Mutations in a minibinder against a PilZ domain-containing protein

The target is a PilZ domain-containing protein from a Gammaproteobacteria bacterium.

Target sequence: MTNFSDKPFREKRLFPRIVTQCQVLYRTPESKGWNVARLVDFSAIGMRIECDELLLLETPLSLQVKPCEDKVIPAISAEGRVVRCEPNADLRYEIACKLTKVSPA

Starting binder sequence: NLPYISILLINQSPEALENQEKIDNLLEKDKLSKKEMKELRKIGEQFLTKIFKVVEKSKTLSEKQKQEMRDYFKYHVEKAVKEMEEESQ

Predicted structure:
């Protein structure tokens, strides 16, 4: 008899995502300035953030990751777009972004 | 430190970025067909070829760091291919 899933946690990515608690600033085309969010995790092709606003799918984002105390992640500039937006338990939104460009800030 | 450096290196090559995305799409599947498994091996080789050139051209990495990055990239590509082969039998 087999379980529903024998390997529920198989790594499905070539590289593990970097998990961190750094601050990230983001901007949409309609933003007047930078908005603050919390970085959840990060890779070369994707970033998840937690913020106070709902962002529509395909919204372009400019992102700036601020250095934090772990010093593993220096300042980063990134561009991407929203591919998922889900409310979470903290009355905030978890936003998944597909990244098209990552560079040192 | 290696994971962050890898992200910056990959981003220096649009082809490496594209190859990573294609690999990740294949890895999300439970099993691969023979054609898809062949594609995974091919794209993995293409990724390593491109990223090794990026590492070699780097002006900011020491020779020790370059070797660490080559080992890092090779390890992860080989691990991903091997594990997917085992699941796709």
């Amino acid at each position: 008899m087999t379980n529903f899933s024998d390997k529920p946690f198989r790594e499905k990515r070539l590289f593990p995502r970097i998990v961190t608690q750094c601050q990230v600033l983001y901007r949409t085309p309609e933003s007047k300035g930078w908005n603050v969010a919390r970085l959840v995790d990060f890779s070369a092709i994707g970033m998840r953030i937690e913020c106070d606003e709902l962002l529509l799918l395909e919204t372009p984002l400019s992102l700036q990751v601020k250095p934090c105390e772990d010093k593993v992640i220096p300042a980063i500039s990134a561009e991407g777009r929203v591919v998922r937006c889900e409310p979470n338990a903290d009355l905030r939104y978890e936003i998944a972004c597909k990244l098209t460009k990552v560079s040192p800030a | 430190n290696l994971p962050y450096i890898s992200i910056l290196l990959i981003n220096q090559s649009p082809e490496a970025l594209e190859n990573q995305e294609k690999i990740d799409n294949l890895l999300e599947k439970d099993k691969l067909s023979k054609k898809e498994m062949k594609e995974l091996r091919k794209i993995g080789e293409q990724f390593l070829t491109k990223i090794f050139k990026v590492v070699e051209k780097s002006k900011t990495l020491s020779e020790k760091q370059k070797q660490e990055m080559r080992d890092y990239f090779k390890y992860h590509v080989e691990k991903a291919v091997k594990e997917m082969e085992e699941e796709s039998q």

All structures and binding changes described here are computational predictions, not experimental observations.

In step 1, the sequence containing I23E is predicted to bind the target far more loosely than the starting design, which remains the current lead. I23, in the binder's second helix, packs against target L14, whereas the variant cannot be placed reliably on the target. A charged carboxylate is probably a poor partner for that leucine.

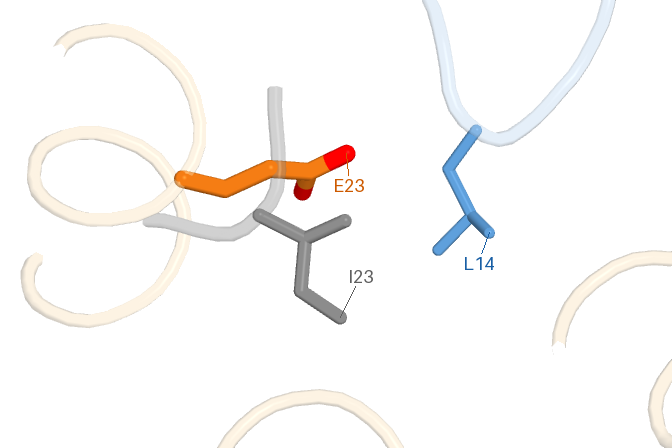
I23E overlaid on the earlier design's pose near target L14, with the old side chain gray, the new one orange and target residues blue. Here and below, any dashes link polar atoms that lie close in one sampled model; the text counts only contacts that most of the models share.

Carrying Y4M, L8F and K79R (step 2), the binder is probably much stronger than the current lead, and replaces it. In the first helix, M4 keeps the tyrosine's contacts with target F42, I73, P74 and I76 and adds I18, while F8 extends the leucine's reach from target S103 and P104 to P74 and V102. In the fourth helix, K79 has no stable partner, but R79 hydrogen-bonds to the backbone of target R13 and L14. Fuller nonpolar packing and the new polar anchor plausibly outweigh the loss of backbone hydrogen bonds from binder L27 and K29 to target R10, though no mutation can be credited individually.

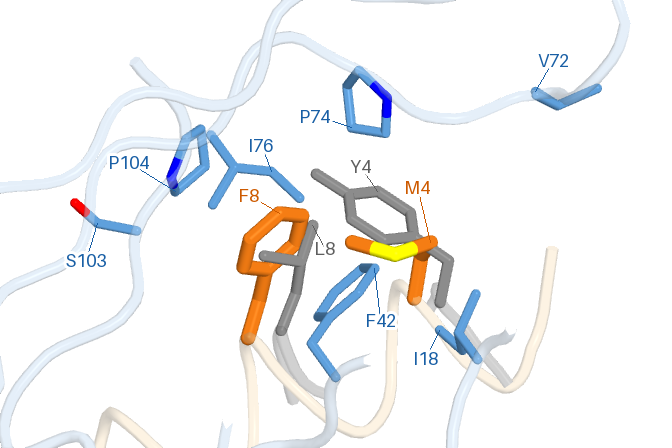
Y4M and L8F with target I18, F42, V72, P74, I76, S103 and P104.

In step 3, variant L17M behaves as an improved binder in the model and becomes the current lead. This second-helix position exchanges contact with target A44 for packing on I45 and T100, and binder N11 gains contact with target K101. The longer, unbranched methionine seems to reach a surface that leucine misses.

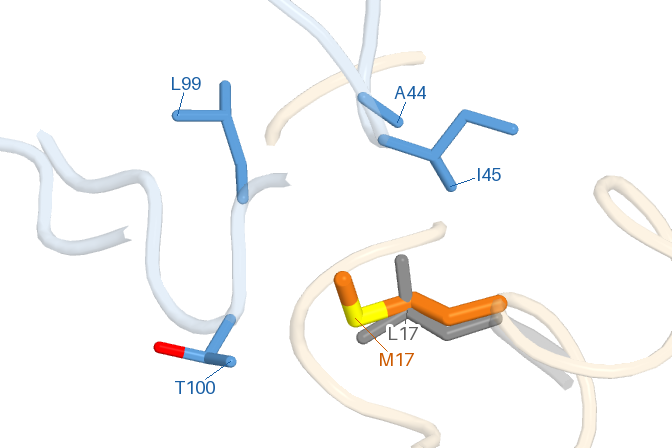
L17M with target A44, I45, L99 and T100.

The sequence containing E28Q (step 4) is expected to bind about as tightly as the current lead and is not kept. E28, late in the second helix, only grazes target K12. Q28 hydrogen-bonds to that residue's backbone, but binder L27 loses its packing on target L14, and the two effects may cancel.

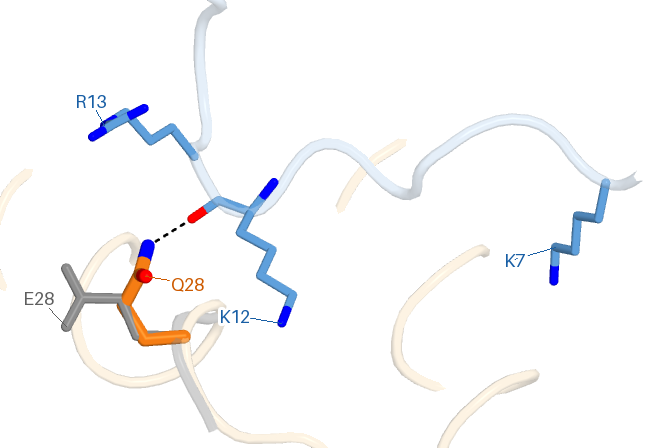
E28Q with target K7, K12 and R13.

With N11G and Q20E (step 5), the binder is probably stronger than the current lead, and both mutations are carried forward. The contacts do not explain the gain. G11, in the first helix, gives up the asparagine's packing on target K101 and V102 and its hydrogen bond to the V102 backbone, and binder F8 also loses V102. In the second helix, E20 packs on target F15 and I45 just as glutamine does. Its negative charge may suit a target rich in lysine and arginine, but it forms no salt bridge.

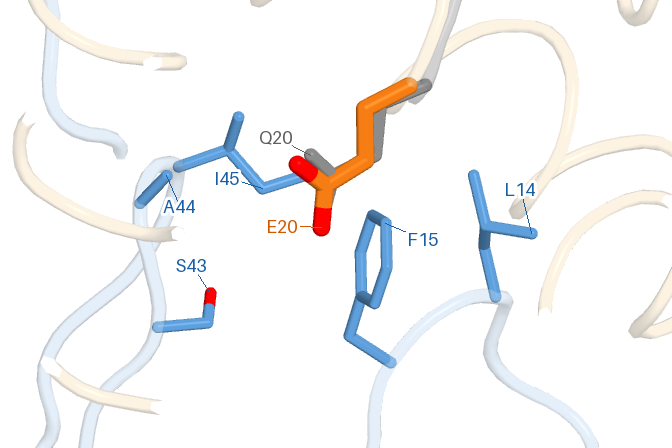
Q20E with target L14, F15, S43, A44 and I45.

In step 6, the variant with D24N and D30F is modelled as a severely compromised binder and is discarded. In the current lead, second-helix D24 packs on target R13 and hydrogen-bonds to the L14 backbone, while D30, in the following loop, forms a salt bridge with target K12. The variant has no dependable bound structure. Removing two negative charges beside this basic target loop is a likely cause, although their shares cannot be separated.

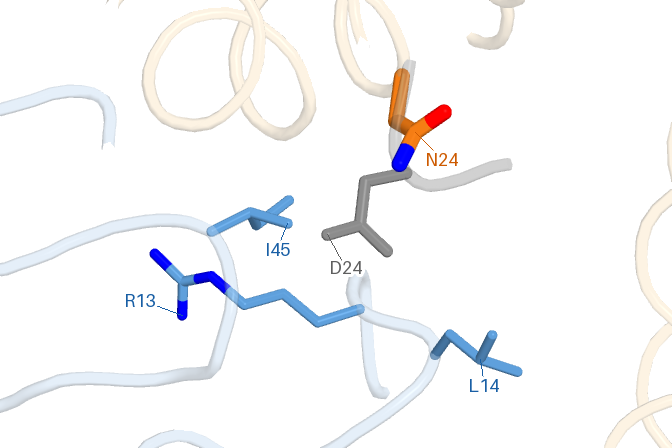
D24N overlaid on the earlier design's pose near target R13, L14 and I45.

The sequence containing M17Y (step 7) is predicted to bind far more loosely, so methionine stays. Binder M17 lies against target I45, L99 and T100. Tyrosine keeps I45 and L99, trades T100 for A44 and adds a hydrogen bond to the L99 backbone. The extra bond does not bring better predicted binding, perhaps because a rigid ring fits this site less comfortably than a flexible chain.

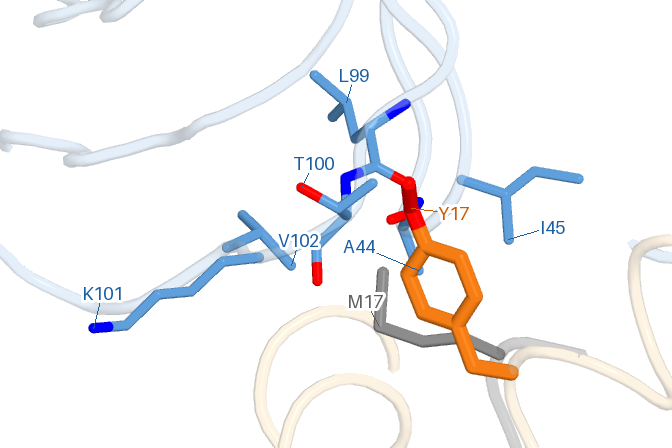
M17Y with target A44, I45, L99, T100, K101 and V102.

Carrying N1F, K29W and M84Y (step 8), the binder is probably much weaker than the current lead, which stands. Binder N1 and fourth-helix M84 only brush target V72 and R10, respectively, and loop residue K29 by now has its backbone hydrogen bond to target R10 again. With aromatics at all three peripheral positions, the binding mode becomes uncertain. The sparse original contacts do not reveal which mutation is responsible.

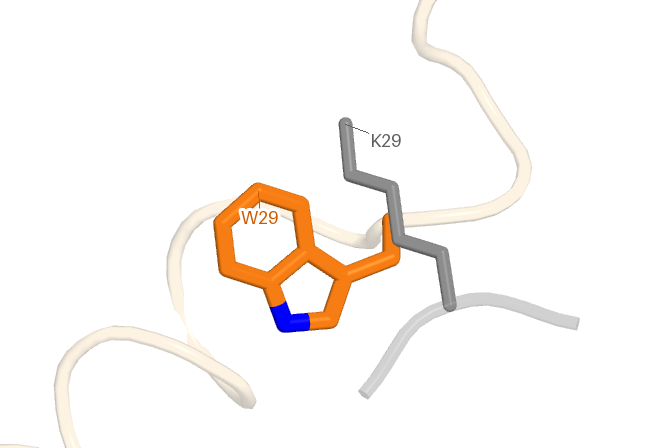
K29W overlaid on the earlier design's pose, with no target residue close enough to be drawn.

In step 9, the variant with M4T and I23V behaves as a compromised binder in the prediction and is set aside. Binder M4 spans target I18, F42, I73, P74 and I76, whereas T4 reaches only P74, and binder I7 loses target V102. V23 still packs on target L14. The contacts point to an underfilled patch at position 4, but the shorter valine may also contribute.

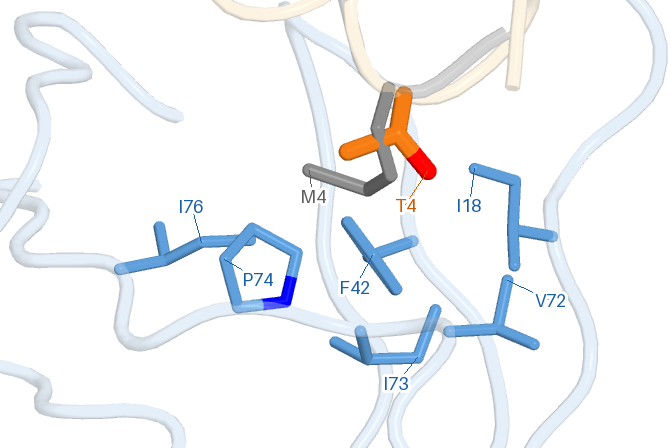
M4T with target I18, F42, V72, I73, P74 and I76.

The sequence containing E21I, E28R and D30L (step 10) is computed to bind far more loosely and is dropped. In the current lead, second-helix E21 and loop residue D30 form salt bridges with target K98 and K12, respectively, and E28 lies at the edge of K12. No reliable complex emerges for the variant. Removing three acids and adding an arginine probably spoils the charge match with these lysines.

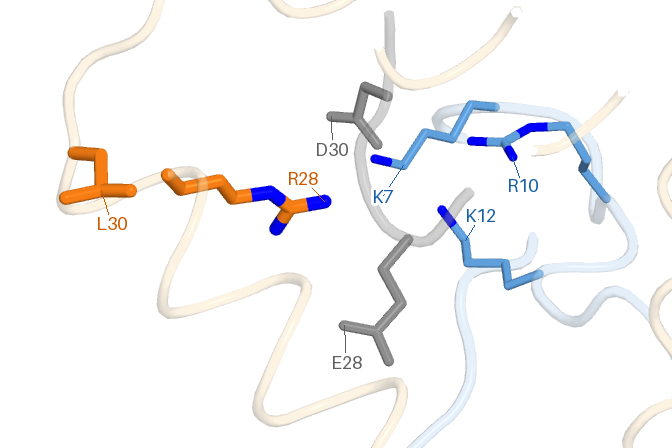
E28R and D30L overlaid on the earlier design's pose near target K7, R10 and K12.

With I10F and Y72R (step 11), the binder is probably much weaker, and the current lead is retained. First-helix F10 touches target F15 and A44, as isoleucine does. In the fourth helix, Y72 packs on target F15, but R72 finds no lasting partner. Binder E20 gains contact with target L14. Losing an aromatic neighbor of F15 is a plausible cause, as is crowding by the larger residue at binder position 10.

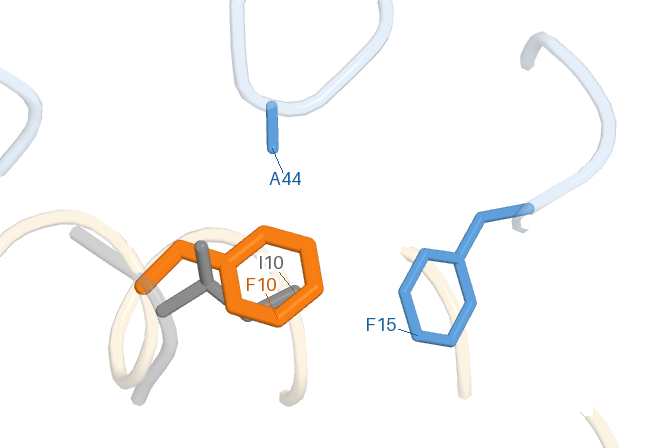
I10F with target F15 and A44.

In step 12, the variant with L27W, D30Y and R79M is modelled as a badly compromised binder and is not adopted. All three original residues hold the same target loop: L27 packs along K12, R13 and L14, D30 pairs with K12, and R79 touches E11 and hydrogen-bonds to the L14 backbone. The variant's placement is unresolved. Tryptophan may be too bulky, and the other replacements can reproduce neither the salt bridge nor arginine's hydrogen bonding.

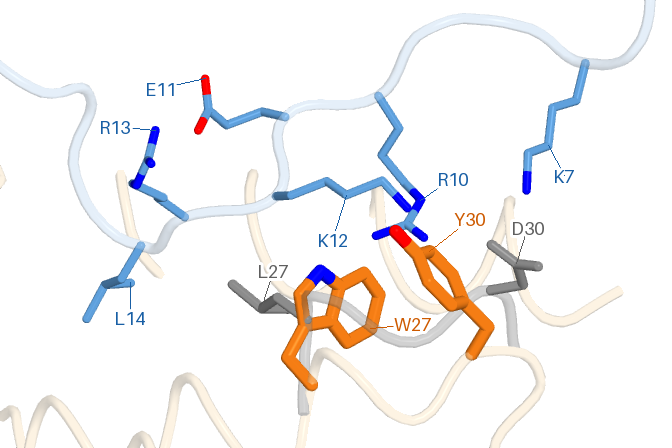
L27W and D30Y overlaid on the earlier design's pose near target K7 and R10 through L14.

The sequence containing F8Y, E20W and H76I (step 13) is expected to bind far more loosely and is rejected. In the current lead, F8 rests on target P74, I76, S103 and P104, E20 on target F15 and I45, and fourth-helix H76 on target F15. The model gives no trustworthy arrangement for the variant. Reshaping two neighbors of F15 may disrupt its seating, and the added hydroxyl at position 8 may suit its largely nonpolar site poorly.

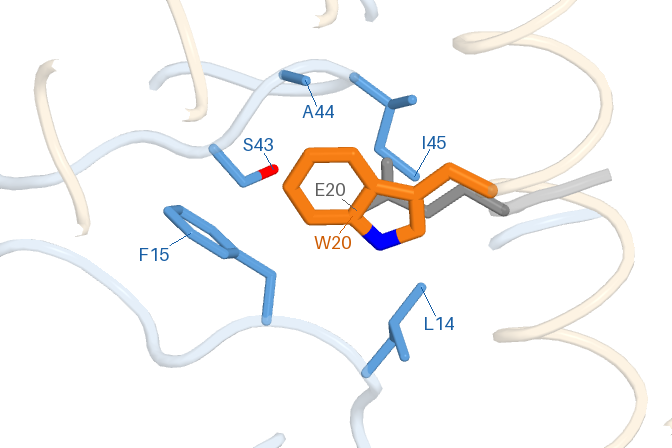
E20W with target L14, F15, S43, A44 and I45.

Carrying M4S, F47H and H76V (step 14), the binder is probably much weaker than the current lead, which is unchanged. S4 abandons the methionine's broad patch and only skims target I18, while binder P3 and I7 lose target I18 and V102, respectively. In the third helix, F47 packs on target L14 and F15, which H47 scarcely reaches. V76 keeps target F15 and adds L14, and binder M17 gains target K101. These gains apparently cannot offset the nonpolar packing lost at two separate sites.

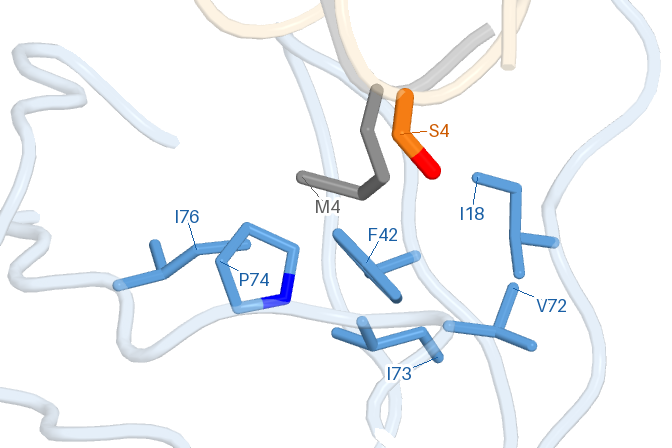
M4S with target I18, F42, V72, I73, P74 and I76.

In step 15, variant D24H behaves as a severely compromised binder in the model, so aspartate is kept. Binder H24 touches target I45 in place of the aspartate's contact with R13 and hydrogen bond to the L14 backbone. Binder M17 also loses target I45, and binder F47 loses target L14. This lone mutation suggests that a small, charged hydrogen-bond acceptor is important here, consistent with step 6.

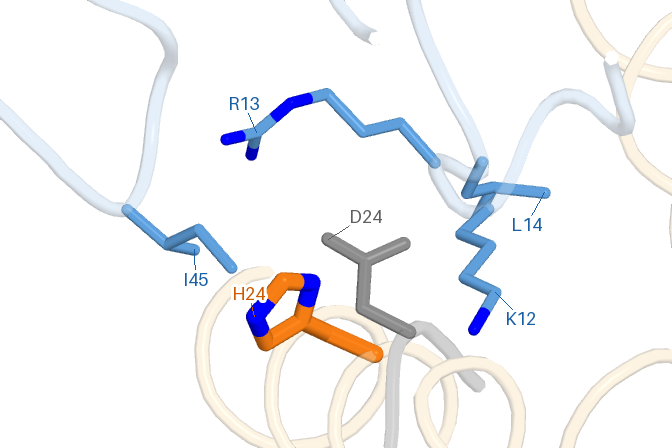
D24H with target K12, R13, L14 and I45.

The sequence containing N1V, L27E and E28D (step 16) is predicted to bind far more loosely and is not retained. Binder N1 and E28 make only marginal contact with target V72 and K12, whereas L27 packs along target K12 through L14. The variant has no well-defined position on the target. Loss of the leucine's packing is the likeliest explanation, which would mean that negative charge does not help everywhere along this basic loop.

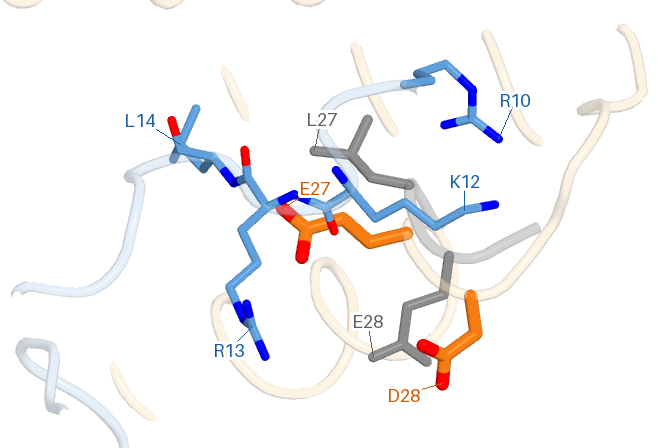
L27E and E28D overlaid on the earlier design's pose near target R10, K12, R13 and L14.

With I7V and I23W (step 17), the binder is probably much weaker than the current lead, which again stands. First-helix I7 sits among target I18, F42, S43, A44 and V102, and I23 meets target L14. The variant cannot be positioned with confidence. Valine may leave a gap and tryptophan may crowd L14, but neither is tested alone.

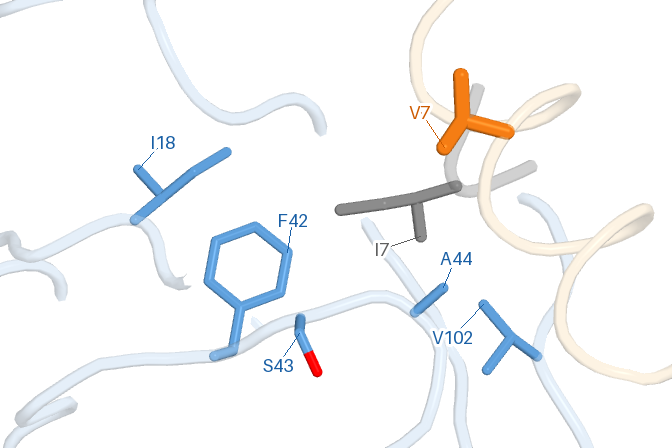
I7V with target I18, F42, S43, A44 and V102.

The best design overall comes from step 5 and carries Y4M, L8F, N11G, L17M, Q20E and K79R. It is predicted to bind far better than the starting design, with a confidently modelled interface.

Final binder sequence: NLPMISIFLIGQSPEAMENEEKIDNLLEKDKLSKKEMKELRKIGEQFLTKIFKVVEKSKTLSEKQKQEMRDYFKYHVERAVKEMEEESQ

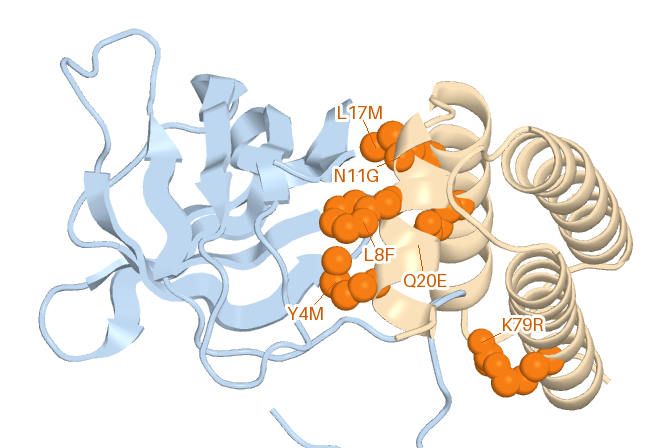
The final complex, with the target pale blue, the binder pale orange and side chains that differ from the start as orange spheres.

The predictions favor a binder that covers two nonpolar regions of this target. The surface formed by target I18, F42, P74, I76 and V102 through P104 suits substantial hydrophobic side chains, here binder M4, I7 and F8. Target L14 and F15 suit medium aliphatic residues at binder positions 10, 23 and 27, with rings at 47, 72, 73 and 76. Beside these regions, flexible methionine at binder position 17 is preferred to leucine or tyrosine against target I45, L99 and T100.

The favored polar anchors are binder D24 and R79 at the target L14 backbone, and the acids E21 and D30 opposite target K98 and K12. The predictions argue against small polar residues at binder position 4, charge or great bulk at 23 and 27, and loss of those acids. Much of this evidence comes from combined mutations, and it is most direct at binder positions 17, 23 and 24. An added hydrogen bond alone does not ensure better predicted binding.